Researcher: The target is DksA, the RNA polymerase-binding protein of Pseudomonadota, and the binder is an antibody Fv. Residues are numbered sequentially along each chain.
Target sequence: MNLIAQLGLTPYEIQDEEEYMCEDQLAHFKDYLNAWKSHLLSASVHTEGQIQDDAAAIPDANDRASYESNLGFLLKRNGRERKLVARIDKSISEIDVKSYGFCRSCGADIGLKRLEARPVANECIDCKSLAEDAEKV
Starting heavy and light chains: VH: EVQLQESGPGLVKPGGSLSLSCAASGFTFSRTNMSWVRQTPERGLEWVAYISFRGSTRYAPSTVKGRFTVSRDNAKNTLYLQMNSLTSEDTAVYYCAANKVRGSLAFGYWGQGTLVTVSS VL: DIQMTQSPASLSASVGDRVTITCRASENILDYLAWYQQKPGKSPKLLVYNADELYEGVPSRFSGSGSGTDFSLTISSLQPEDFATYYCQHDYVRLWTFGSGTKLEIK

This is the structural model for those sequences.
């Protein structure tokens, strides 16, 4: 199941003669990004509450060793989600100044299809491929 | 070492045409996005045209008005600018420039520039 | 159309001084700003991109700051080789626009 469907949204339907990143397209991606942010923040609050509840409930040394291993996993996951929220906020800022949807390395359209799959993408497929090829060499 | 070398200076009458070239070496030209930028004392630095490593182009909207065409030959490591219907406002030093900064549209490499003069 | 206003147009300073040059955009351009140095008879050289990121090989005495509409380039201790003209440039939405430049001269 793709991300947009998990958030209860539908992909954008292009109208004939629409400009790339017109107001309707930008509004769609802002709704998408805000829904994703809300989903991630909801999950983060649950994780923080779980950490607090678990810490209060552990009196035994053996149970504490198991808890500390699980805590490391939960904190690492929470850190990744905070970084993703920061990327989402950057993308929302780009929408607000009408710069969203253009490659930061070459200025080309990223494209609606790519952005539906990865709404925080900031490079077009050509520039992404170029960077990946440079890493292999 | 990176080198970008524009073709030699040109003198053209108004309404005329001129083709500029830029020879590149010291980096993988076929994987590098390229631009033409020009400079005058009156208007300063002005971006003219852009071409991606795969051939997608962009042009300064009000400056060139379909008169300029950027192209590239990756086999010859050469960038081109065809300029038609030239006016005295096109008199400038023309630079070949490369985008070698990931995540930014800034110009990391520059040629030495070549003077184009449009005068009767 | 986004206009870039640089100030001052020229500046006199001594070796060792701390120098700050400013650039203002007519609209919010986030951090989409670069700084270039140009010496007479030479092409521009990139110093800073994305407002505050130092380009490779640029001395650490150079730094950029700002976001939105107000940006600055600072040279913390001016050296003899730093006397040049400095340009800001935005790269907002597939367009490149340069400021008019700031000429930094020896006092």
């Amino acid at each position: 199941m793709n991300l947009i469907a998990q958030l209860g949204l539908t992909p954008y339907e292009i109208q004939d003669e629409e400009e790339y990143m017109c107001e309707d397209q930008l509004a769609h991606f802002k709704d998408y990004l805000n829904a994703w942010k809300s989903h991630l923040l909801s999950a983060s609050v649950h994780t923080e509450g779980q950490i607090q509840d678990d810490a209060a409930a552990i009196p035994d040394a053996n149970d504490r060793a198991s808890y500390e291993s699980n805590l490391g996993f939960l904190l690492k996951r929470n850190g990744r989600e905070r970084k993703l929220v920061a990327r989402i906020d950057k993308s929302i800022s780009e929408i607000d100044v009408k710069s969203y949807g253009f490659c930061r390395s070459c200025g080309a359209d990223i494209g609606l299809k790519r952005l539906e799959a990865r709404p925080v993408a900031n490079e077009c497929i050509d520039c992404k491929s170029l960077a990946e090829d440079a890493e292999k060499v | 070492e990176v080198q970008l070398q524009e073709s030699g200076p040109g003198l053209v009458k108004p309404g005329g045409s001129l083709s500029l070239s830029c020879a590149a070496s010291g980096f993988t030209f076929s994987r590098t996005n390229m631009s033409w930028v020009r400079q005058t004392p009156e208007r300063g630095l002005e971006w003219v045209a852009y071409i991606s490593f795969r051939g997608s182009t962009r042009y300064a909207p009000s400056t060139v008005k379909g008169r300029f065409t950027v192209s590239r030959d990756n086999a010859k490591n050469t960038l081109y600018l065809q300029m038609n219907s030239l006016t005295s406002e096109d008199t400038a030093v023309y630079y070949c420039a490369a985008n070698k900064v990931r995540g930014s549209l800034a110009f990391g490499y520059w040629g030495q520039g070549t003077l184009v003069t449009v005068s009767s | 159309d986004i206009q870039m206003t640089q100030s001052p147009a020229s500046l006199s300073a001594s070796v060792g001084d701390r120098v700050t040059i400013t650039c203002r955009a007519s609209e919010n351009i986030l951090d989409y700003l670069a700084w270039y140095q140009q010496k007479p008879g030479k092409s521009p050289k990139l110093l800073v991109y994305n407002a505050d990121e130092l380009y490779e090989g640029v001395p650490s005495r150079f730094s950029g700051s700002g976001s939105g509409t107000d940006f600055s380039l600072t040279i913390s201790s001016l050296q003899p080789e730093d006397f040049a003209t400095y340009y800001c440039q935005h790269d907002y939405v597939r367009l490149w626009t340069f400021g008019s430049g700031t000429k930094l001269e020896i006092k």
How does the starting design sit?

Modeller: Everything here, structures and binding outcomes alike, is computed; nothing is measured at the bench. In the starting model, heavy Leu105, in the third heavy CDR, lies along the target's loop from Arg104 to Gly107. Heavy Phe53 rests on the target's Asp126 and Leu130. On the other side, light Leu30 covers the target's Ser93, Glu94 and Val97. Charge pairs ring these contacts: heavy Arg54 with the target's Asp126, heavy Arg102 with its Glu123 and Glu135, light Asp31 with its Lys90, and light Asp91 with its Arg104.

Researcher: Take heavy arginine 58 to methionine with light aspartate 91 to asparagine. In which direction does this pair push predicted binding?

Modeller: Nowhere; it is expected to stay put, and the starting design remains the current lead. Heavy Arg58, in the second CDR, only grazes the target's Gly107, and Met58 only grazes Cys106. Light Asn91 loses the salt bridge to the target's Arg104, but light Asp31 now pairs with that arginine, which may make up the loss.

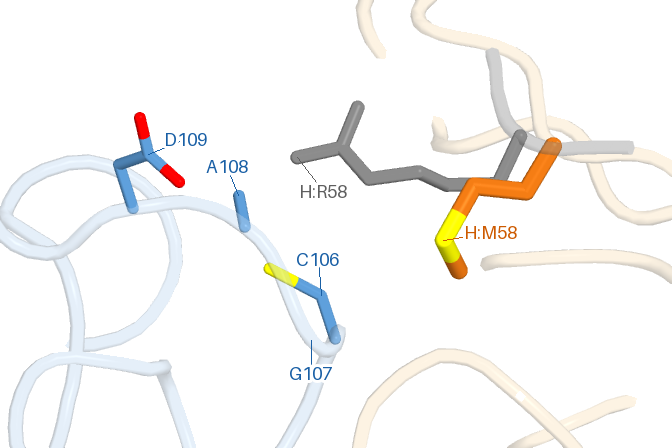
Heavy arginine 58 (gray) to methionine (orange), near the target's Cys106, Gly107, Ala108 and Asp109 (blue). Each close-up shows one of several predicted models, with close polar atoms joined by dashes; only those that persist from model to model count as bonds in the text.

Researcher: Next, heavy arginine 31 to serine and heavy asparagine 99 to leucine. Does this variant hold on to the target more tightly?

Modeller: Seemingly yes, by prediction, so both edits are carried forward. Heavy Arg31, in the first CDR, touches the target's Leu130 and pairs with its Asp133; Ser31 keeps only the Leu130 contact. Heavy Asn99 brushes the target's Ser105, and Leu99 makes no lasting contact. Light Arg94 also loses its salt bridge to the target's Asp109. These contacts don't explain the gain.

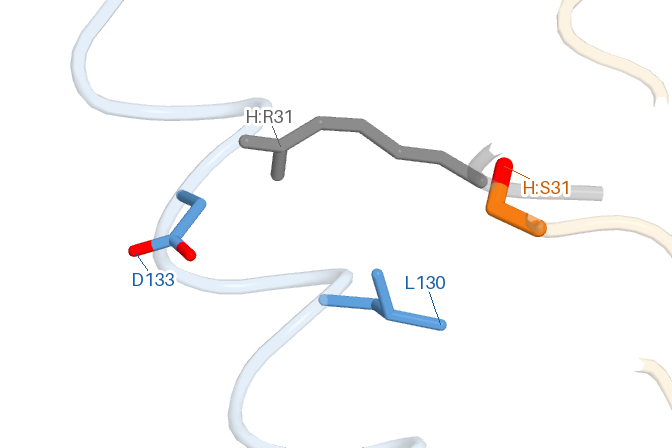
Heavy arginine 31 to serine, with the target's Leu130 and Asp133.

Researcher: Now light leucine 30 to phenylalanine plus light arginine 94 to lysine. Statement: this pair would impair recognition of the target. True?

Modeller: True, recognition is predicted to be badly impaired, and the current lead stands. Light Leu30 covers the target's Ser93, Glu94 and Val97, while light Arg94 lies against its Phe102 and Gly107. The variant's placement is too uncertain to read new contacts, so the cause stays open, as does each edit's share.

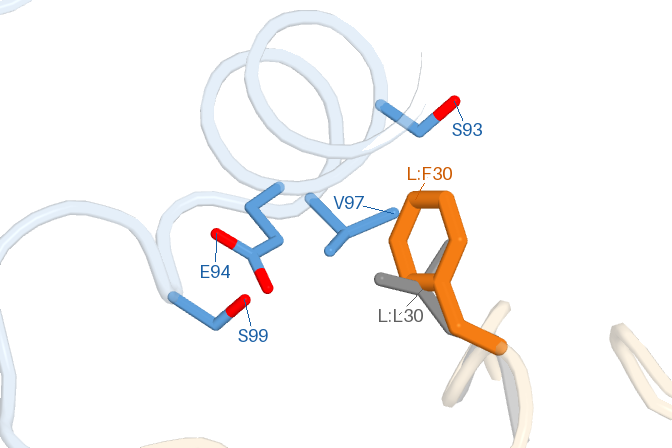
Light leucine 30 to phenylalanine, laid onto the earlier design's pose, with the target's Ser93, Glu94, Val97 and Ser99.

Researcher: Keep light leucine 30 to phenylalanine, but pair it with heavy tyrosine 50 to phenylalanine. Is this variant likely to gain or lose affinity?

Modeller: Likely to lose affinity, by a large predicted margin; the current lead is unchanged. Heavy Tyr50, in the second CDR, hydrogen-bonds through its side chain to the backbone of the target's Cys106, and phenylalanine has no hydroxyl to do so. That may contribute, but again the placement is unreliable and the two edits can't be separated.

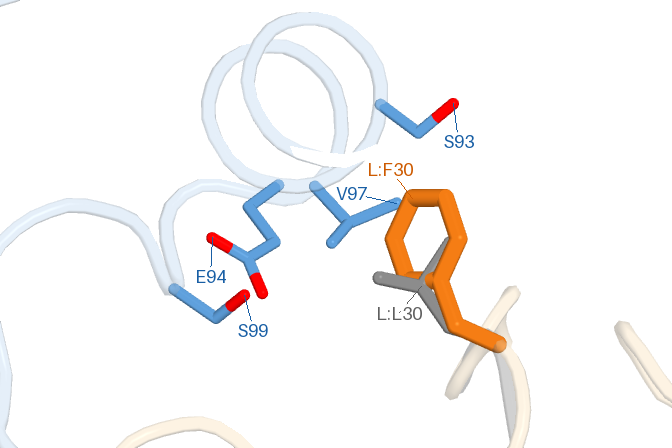
Light leucine 30 to phenylalanine, laid onto the earlier design's pose, with the target's Ser93, Glu94, Val97 and Ser99.

Researcher: Consider heavy glycine 103 to isoleucine with light tyrosine 32 to aspartate. Is it predicted to bind more strongly?

Modeller: No, it appears to bind far more weakly, and the current lead stays. Heavy Ile103 keeps the backbone hydrogen bond to the target's Ser105 and adds contact with Glu123. Light Tyr32 hydrogen-bonds to the target's Glu94 and Ser99 and lies on Arg104; Asp32 keeps only Arg104, as a salt bridge. Light Asn50 also loses its hydrogen bond to Arg104. An acid near Glu94 may be unfavorable, though the pair hides which edit matters.

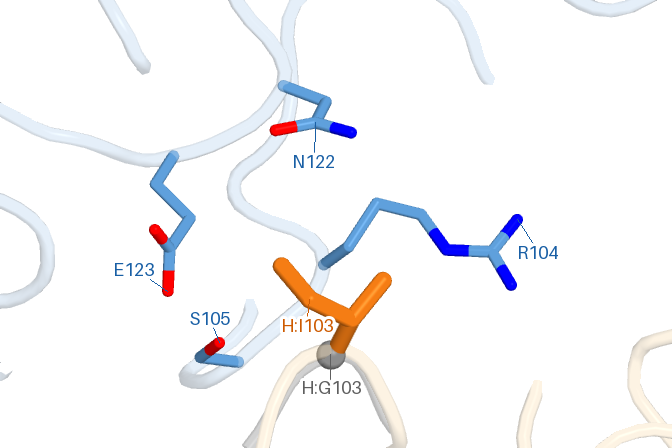
Heavy glycine 103 to isoleucine, with the target's Arg104, Ser105, Asn122 and Glu123.

Researcher: And heavy serine 31 to threonine with light tyrosine 32 to serine: which way does predicted binding go?

Modeller: Nowhere clear; it is modelled as level, so the current lead is kept. Heavy Thr31 still touches the target's Leu130. Light Ser32 gives up tyrosine's contacts with Glu94, Ser99 and Arg104, but light Arg94 gains a salt bridge to the target's Asp109, which may compensate.

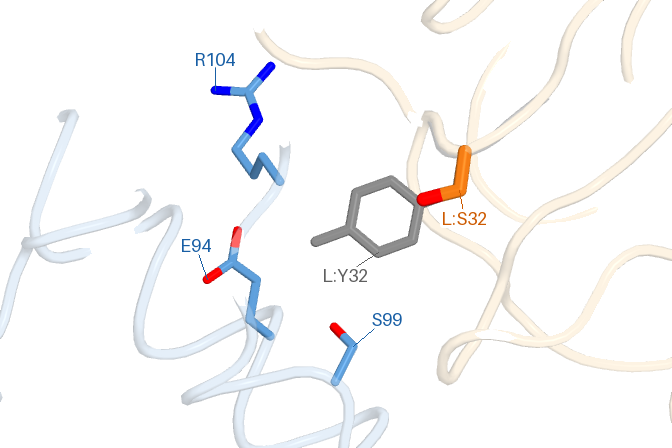
Light tyrosine 32 to serine, with the target's Glu94, Ser99 and Arg104.

Researcher: Try heavy phenylalanine 53 to proline and heavy glycine 103 to serine. Does this variant grip more tightly?

Modeller: Seemingly not; its predicted grip loosens, and the current lead remains. Heavy Phe53 spans the target's Asp126 and Leu130, whereas Pro53 reaches only Leu130. Heavy Ser103 loses the backbone hydrogen bond to the target's Ser105, and heavy Ser31 comes off Leu130. The smaller, non-aromatic proline may cover less surface, but the edits came together.

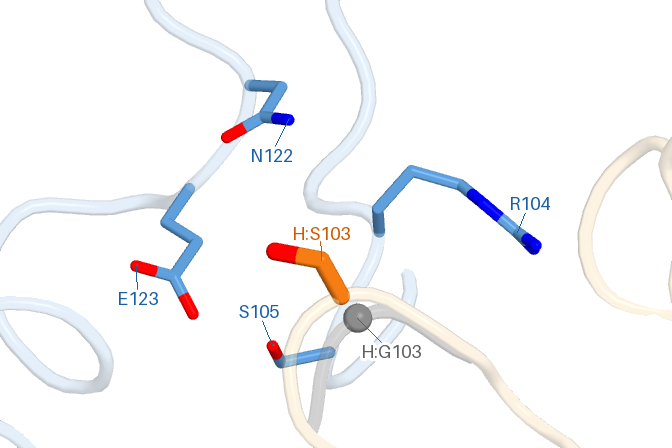
Heavy glycine 103 to serine, with the target's Arg104, Ser105, Asn122 and Glu123.

Researcher: Statement: heavy tyrosine 50 to valine with light tyrosine 92 to alanine would impair recognition. True?

Modeller: Not true; recognition is predicted to improve, and both edits join the current lead. On their own contacts they look like losses. Heavy Val50 drops the hydrogen bond to the target's Cys106 backbone, and light Ala92 drops tyrosine's hydrogen bond to the Val97 backbone and most contact with Ser99. Elsewhere, heavy Ser52 reaches Cys106, heavy Phe53 reaches Cys127, and light Tyr32 lies on Glu94. Trimming two bulky side chains may let these neighbors settle closer.

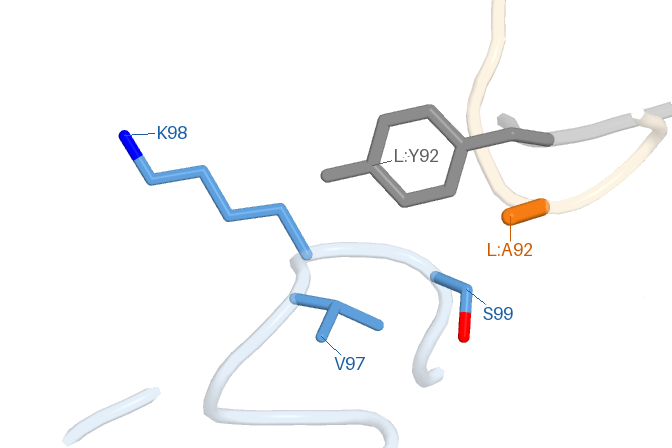
Light tyrosine 92 to alanine, with the target's Val97, Lys98 and Ser99.

Researcher: Heavy arginine 58 to glutamine, alone. Gain or lose affinity?

Modeller: Likely to gain affinity, by prediction, so glutamine is carried forward. In the current lead, heavy Arg58 hydrogen-bonds to the backbone of the target's Gly107 and pairs with Asp109. Gln58 simply rests on Gly107. Light Arg94 now makes both of those interactions instead, so little charge pairing seems to be lost.

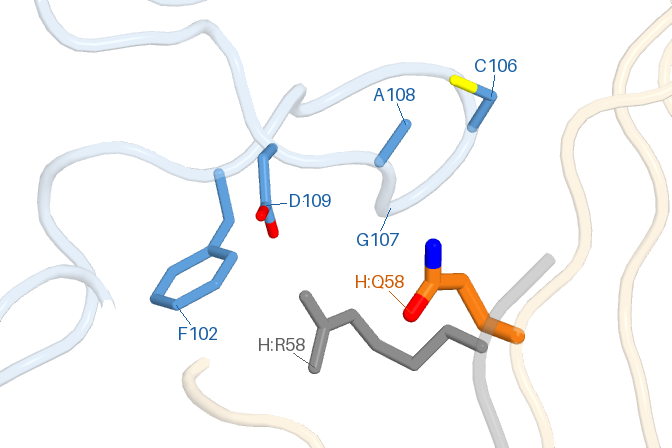
Heavy arginine 58 to glutamine, with the target's Phe102, Cys106, Gly107, Ala108 and Asp109.

Researcher: Heavy asparagine 33 to leucine plus light asparagine 28 to histidine: is stronger binding predicted?

Modeller: No, it appears far weaker, and the current lead holds. Heavy Asn33, in the first CDR, hydrogen-bonds to the backbone of the target's Ser105 and touches Cys106. Leu33 keeps contact with both but, being nonpolar, can't replace that bond, a plausible cost. Light His28 still sits on Val97. Heavy Ser52 and Phe53 lose Cys106 and Cys127.

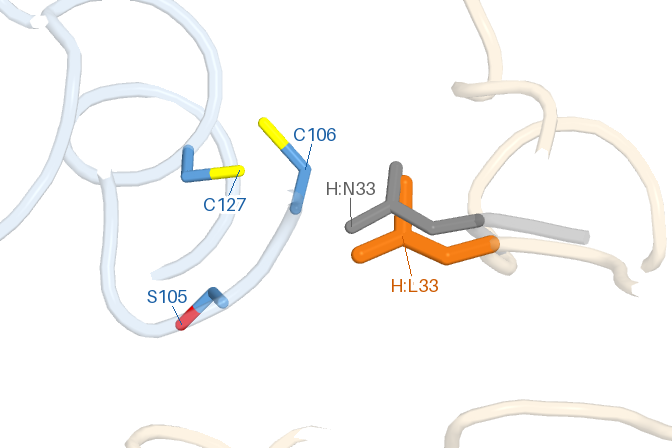
Heavy asparagine 33 to leucine, with the target's Ser105, Cys106 and Cys127.

Researcher: Heavy leucine 105 to asparagine, and light alanine 92 back to tyrosine. Which direction?

Modeller: Downward, and steeply, in the predictions; the current lead is unchanged. Light Tyr92 recovers its hydrogen bond to the Val97 backbone and its contact with Ser99. Heavy Asn105, however, only skims Arg104, Ser105 and Cys106, where leucine lies firmly along the loop through Gly107. Losing that greasy contact is a likely reason, though not an isolated one.

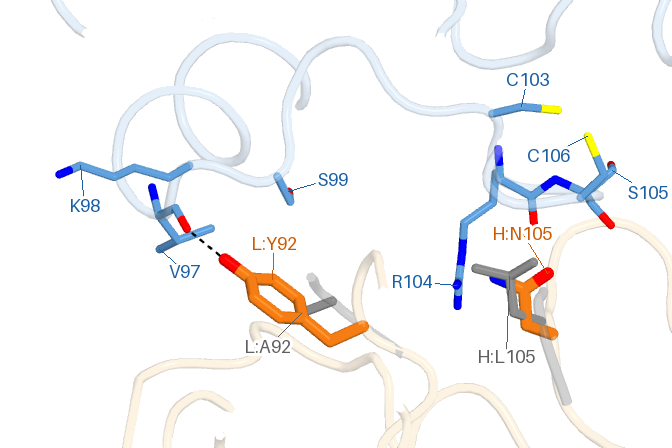
Heavy leucine 105 to asparagine and light alanine 92 to tyrosine, with the target's Val97, Lys98, Ser99, Cys103, Arg104, Ser105 and Cys106.

Researcher: Heavy asparagine 33 to serine with light tyrosine 32 to glutamate. A tighter hold?

Modeller: Seemingly not; the predicted grip loosens, and the current lead stays. Heavy Ser33 touches Cys106 but loses the hydrogen bond to the Ser105 backbone. Light Tyr32 contacts the target's Lys90, Glu94 and Arg104; Glu32 keeps Arg104 and hydrogen-bonds to Ser99. Placing an acid near Glu94 may again be unhelpful, but the shares can't be divided.

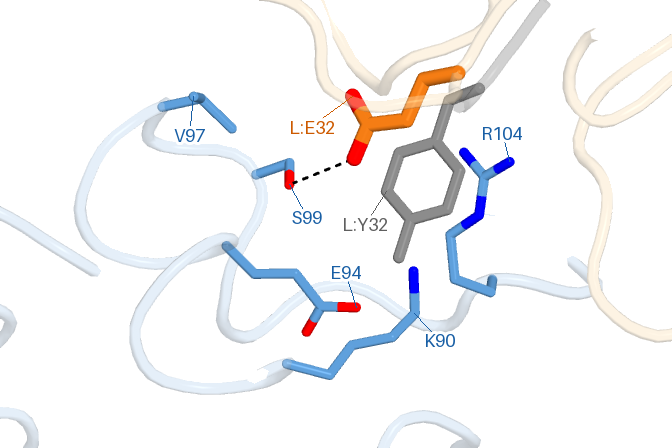
Light tyrosine 32 to glutamate, with the target's Lys90, Glu94, Val97, Ser99 and Arg104.

Researcher: Statement: heavy serine 31 to alanine with heavy glycine 103 to proline would impair recognition. True?

Modeller: Not true; recognition is predicted to hold steady, without displacing the current lead. Heavy Ala31 still touches Leu130. Heavy Pro103 swaps the backbone hydrogen bond to Ser105 for contact with Glu123. Heavy Asn33 and Leu105 also lose some contact, with Cys106 and Gly107, so the contacts alone don't explain the level result.

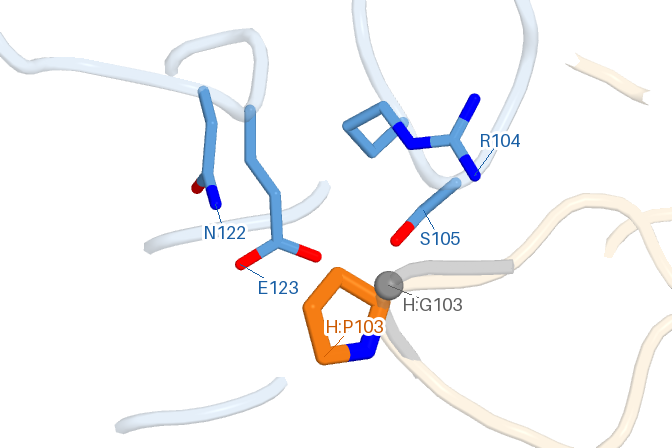
Heavy glycine 103 to proline, with the target's Arg104, Ser105, Asn122 and Glu123.

Researcher: Light leucine 30 to phenylalanine by itself: gain or loss?

Modeller: Likely to lose affinity, by prediction; leucine stays in the current lead. Phe30 touches the same Ser93, Glu94 and Val97. But light Asn28 comes off Val97 and heavy Leu105 off Gly107, perhaps because the larger ring disturbs the fit around it.

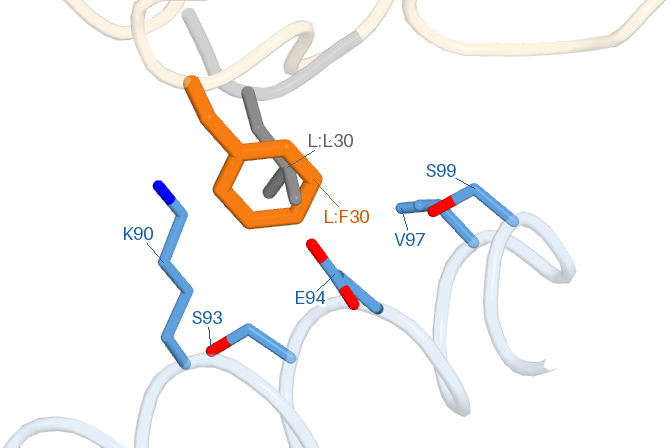
Light leucine 30 to phenylalanine, with the target's Lys90, Ser93, Glu94, Val97 and Ser99.

Researcher: Light aspartate 91 to threonine, also alone. Stronger?

Modeller: No, it appears comparable, and the current lead is retained. Light Asp91, in the third CDR, meets the target's Arg104 through a backbone hydrogen bond and a salt bridge. Thr91 keeps the backbone bond and replaces the salt bridge with a hydrogen bond, so a polar side chain may suffice here.

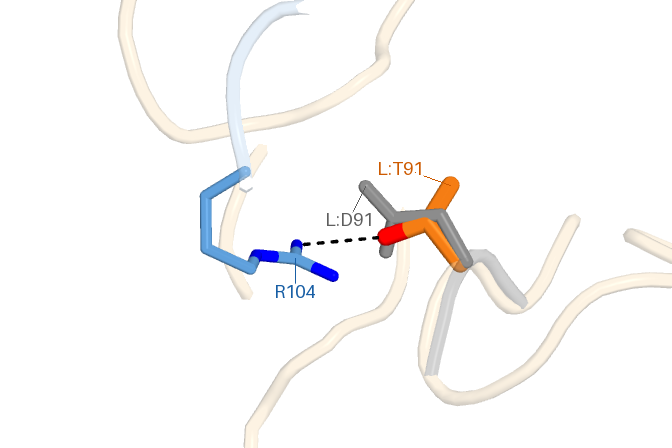
Light aspartate 91 to threonine, with the target's Arg104.

Researcher: Light asparagine 28 to aspartate and light tyrosine 32 to tryptophan. Up or down?

Modeller: Downward, in the predictions; the current lead stands. Light Asp28 still touches Val97. Trp32 stays aromatic and covers Glu94, Ser99 and Arg104, but loses Lys90 and tyrosine's hydrogen bond to Glu94. That lost bond may matter, though the edits aren't separated.

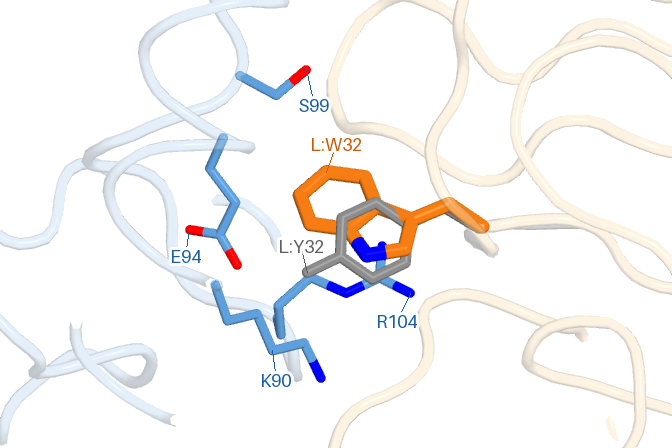
Light tyrosine 32 to tryptophan, with the target's Lys90, Glu94, Ser99 and Arg104.

Researcher: Heavy leucine 105 to histidine with light aspartate 91 to tryptophan. Does it hold more tightly?

Modeller: Seemingly not; its predicted grip loosens greatly, and the current lead is kept. Heavy His105 hydrogen-bonds to the backbone of Cys103 and Arg104 but gives up Cys106 and Gly107. Light Trp91 lies on Arg104 without the salt bridge or backbone bond. Swapping a greasy side chain for a polar one probably hurts, but tryptophan may share the blame.

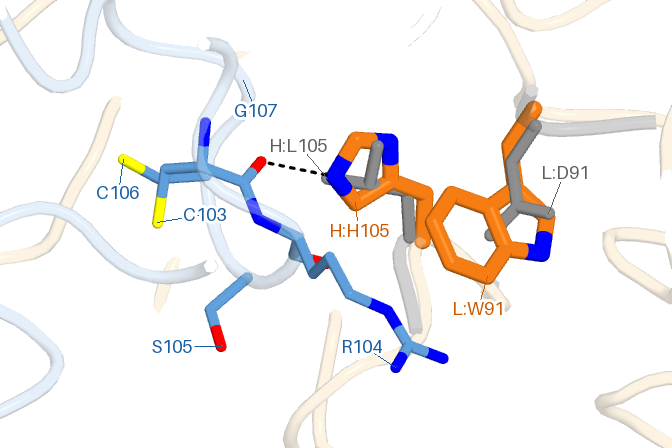
Heavy leucine 105 to histidine and light aspartate 91 to tryptophan, with the target's Cys103, Arg104, Ser105, Cys106 and Gly107.

Researcher: Which design comes out on top?

Modeller: The one with heavy Ser31, Val50, Gln58 and Leu99 and light Ala92. It is predicted to bind far better than the starting design; whether it really binds is unknown.
Final heavy and light chains: VH: EVQLQESGPGLVKPGGSLSLSCAASGFTFSSTNMSWVRQTPERGLEWVAVISFRGSTQYAPSTVKGRFTVSRDNAKNTLYLQMNSLTSEDTAVYYCAALKVRGSLAFGYWGQGTLVTVSS VL: DIQMTQSPASLSASVGDRVTITCRASENILDYLAWYQQKPGKSPKLLVYNADELYEGVPSRFSGSGSGTDFSLTISSLQPEDFATYYCQHDAVRLWTFGSGTKLEIK

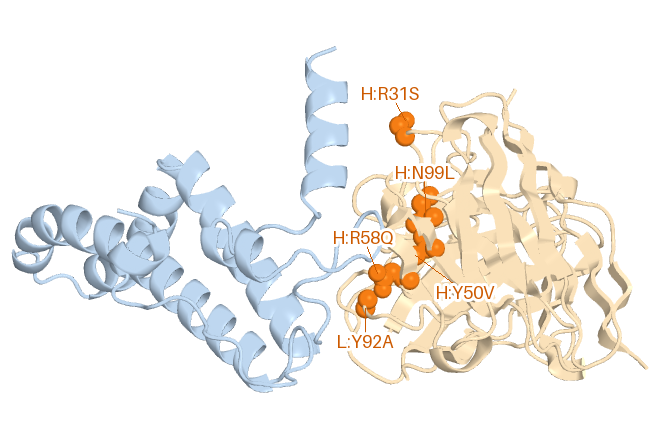
The whole final complex, target pale blue and binder pale orange, with side chains changed from the start as orange spheres.

Researcher: So what does this target want from a binder?

Modeller: The predictions favor a greasy leucine at heavy 105 against the Arg104 to Gly107 loop; both polar replacements fall far behind, though each came with a second edit. Beside it, they favor asparagine at heavy 33, bonded to the Ser105 backbone; leucine and serine both sit in weaker pairs.

On the light chain, leucine at 30 suits Ser93, Glu94 and Val97, and phenylalanine is worse even alone. Tyrosine at 32 is the safest choice: aspartate, glutamate and tryptophan all appear in weaker pairs, although serine is level in one. Position 91 needs no negative charge, since threonine alone matches aspartate, but tryptophan is a risk.

Small residues suit heavy 31, by Leu130. Glutamine at heavy 58 beats arginine on its own. Valine at heavy 50 and alanine at light 92 help as a pair, with credit unassigned. Heavy 103 remains unsettled: proline is level in its pair, while isoleucine and serine sit in weaker ones.

Keep the aromatic at heavy 53, since proline falls in a weaker pair. Keep the matched charges too: heavy Arg54 to Asp126, heavy Arg102 to Glu123 and Glu135, light Asp31 to Lys90, and light Arg94 to Asp109. Of these only light 94 is varied, in a far weaker pair with lysine, so the rest is inference from the model.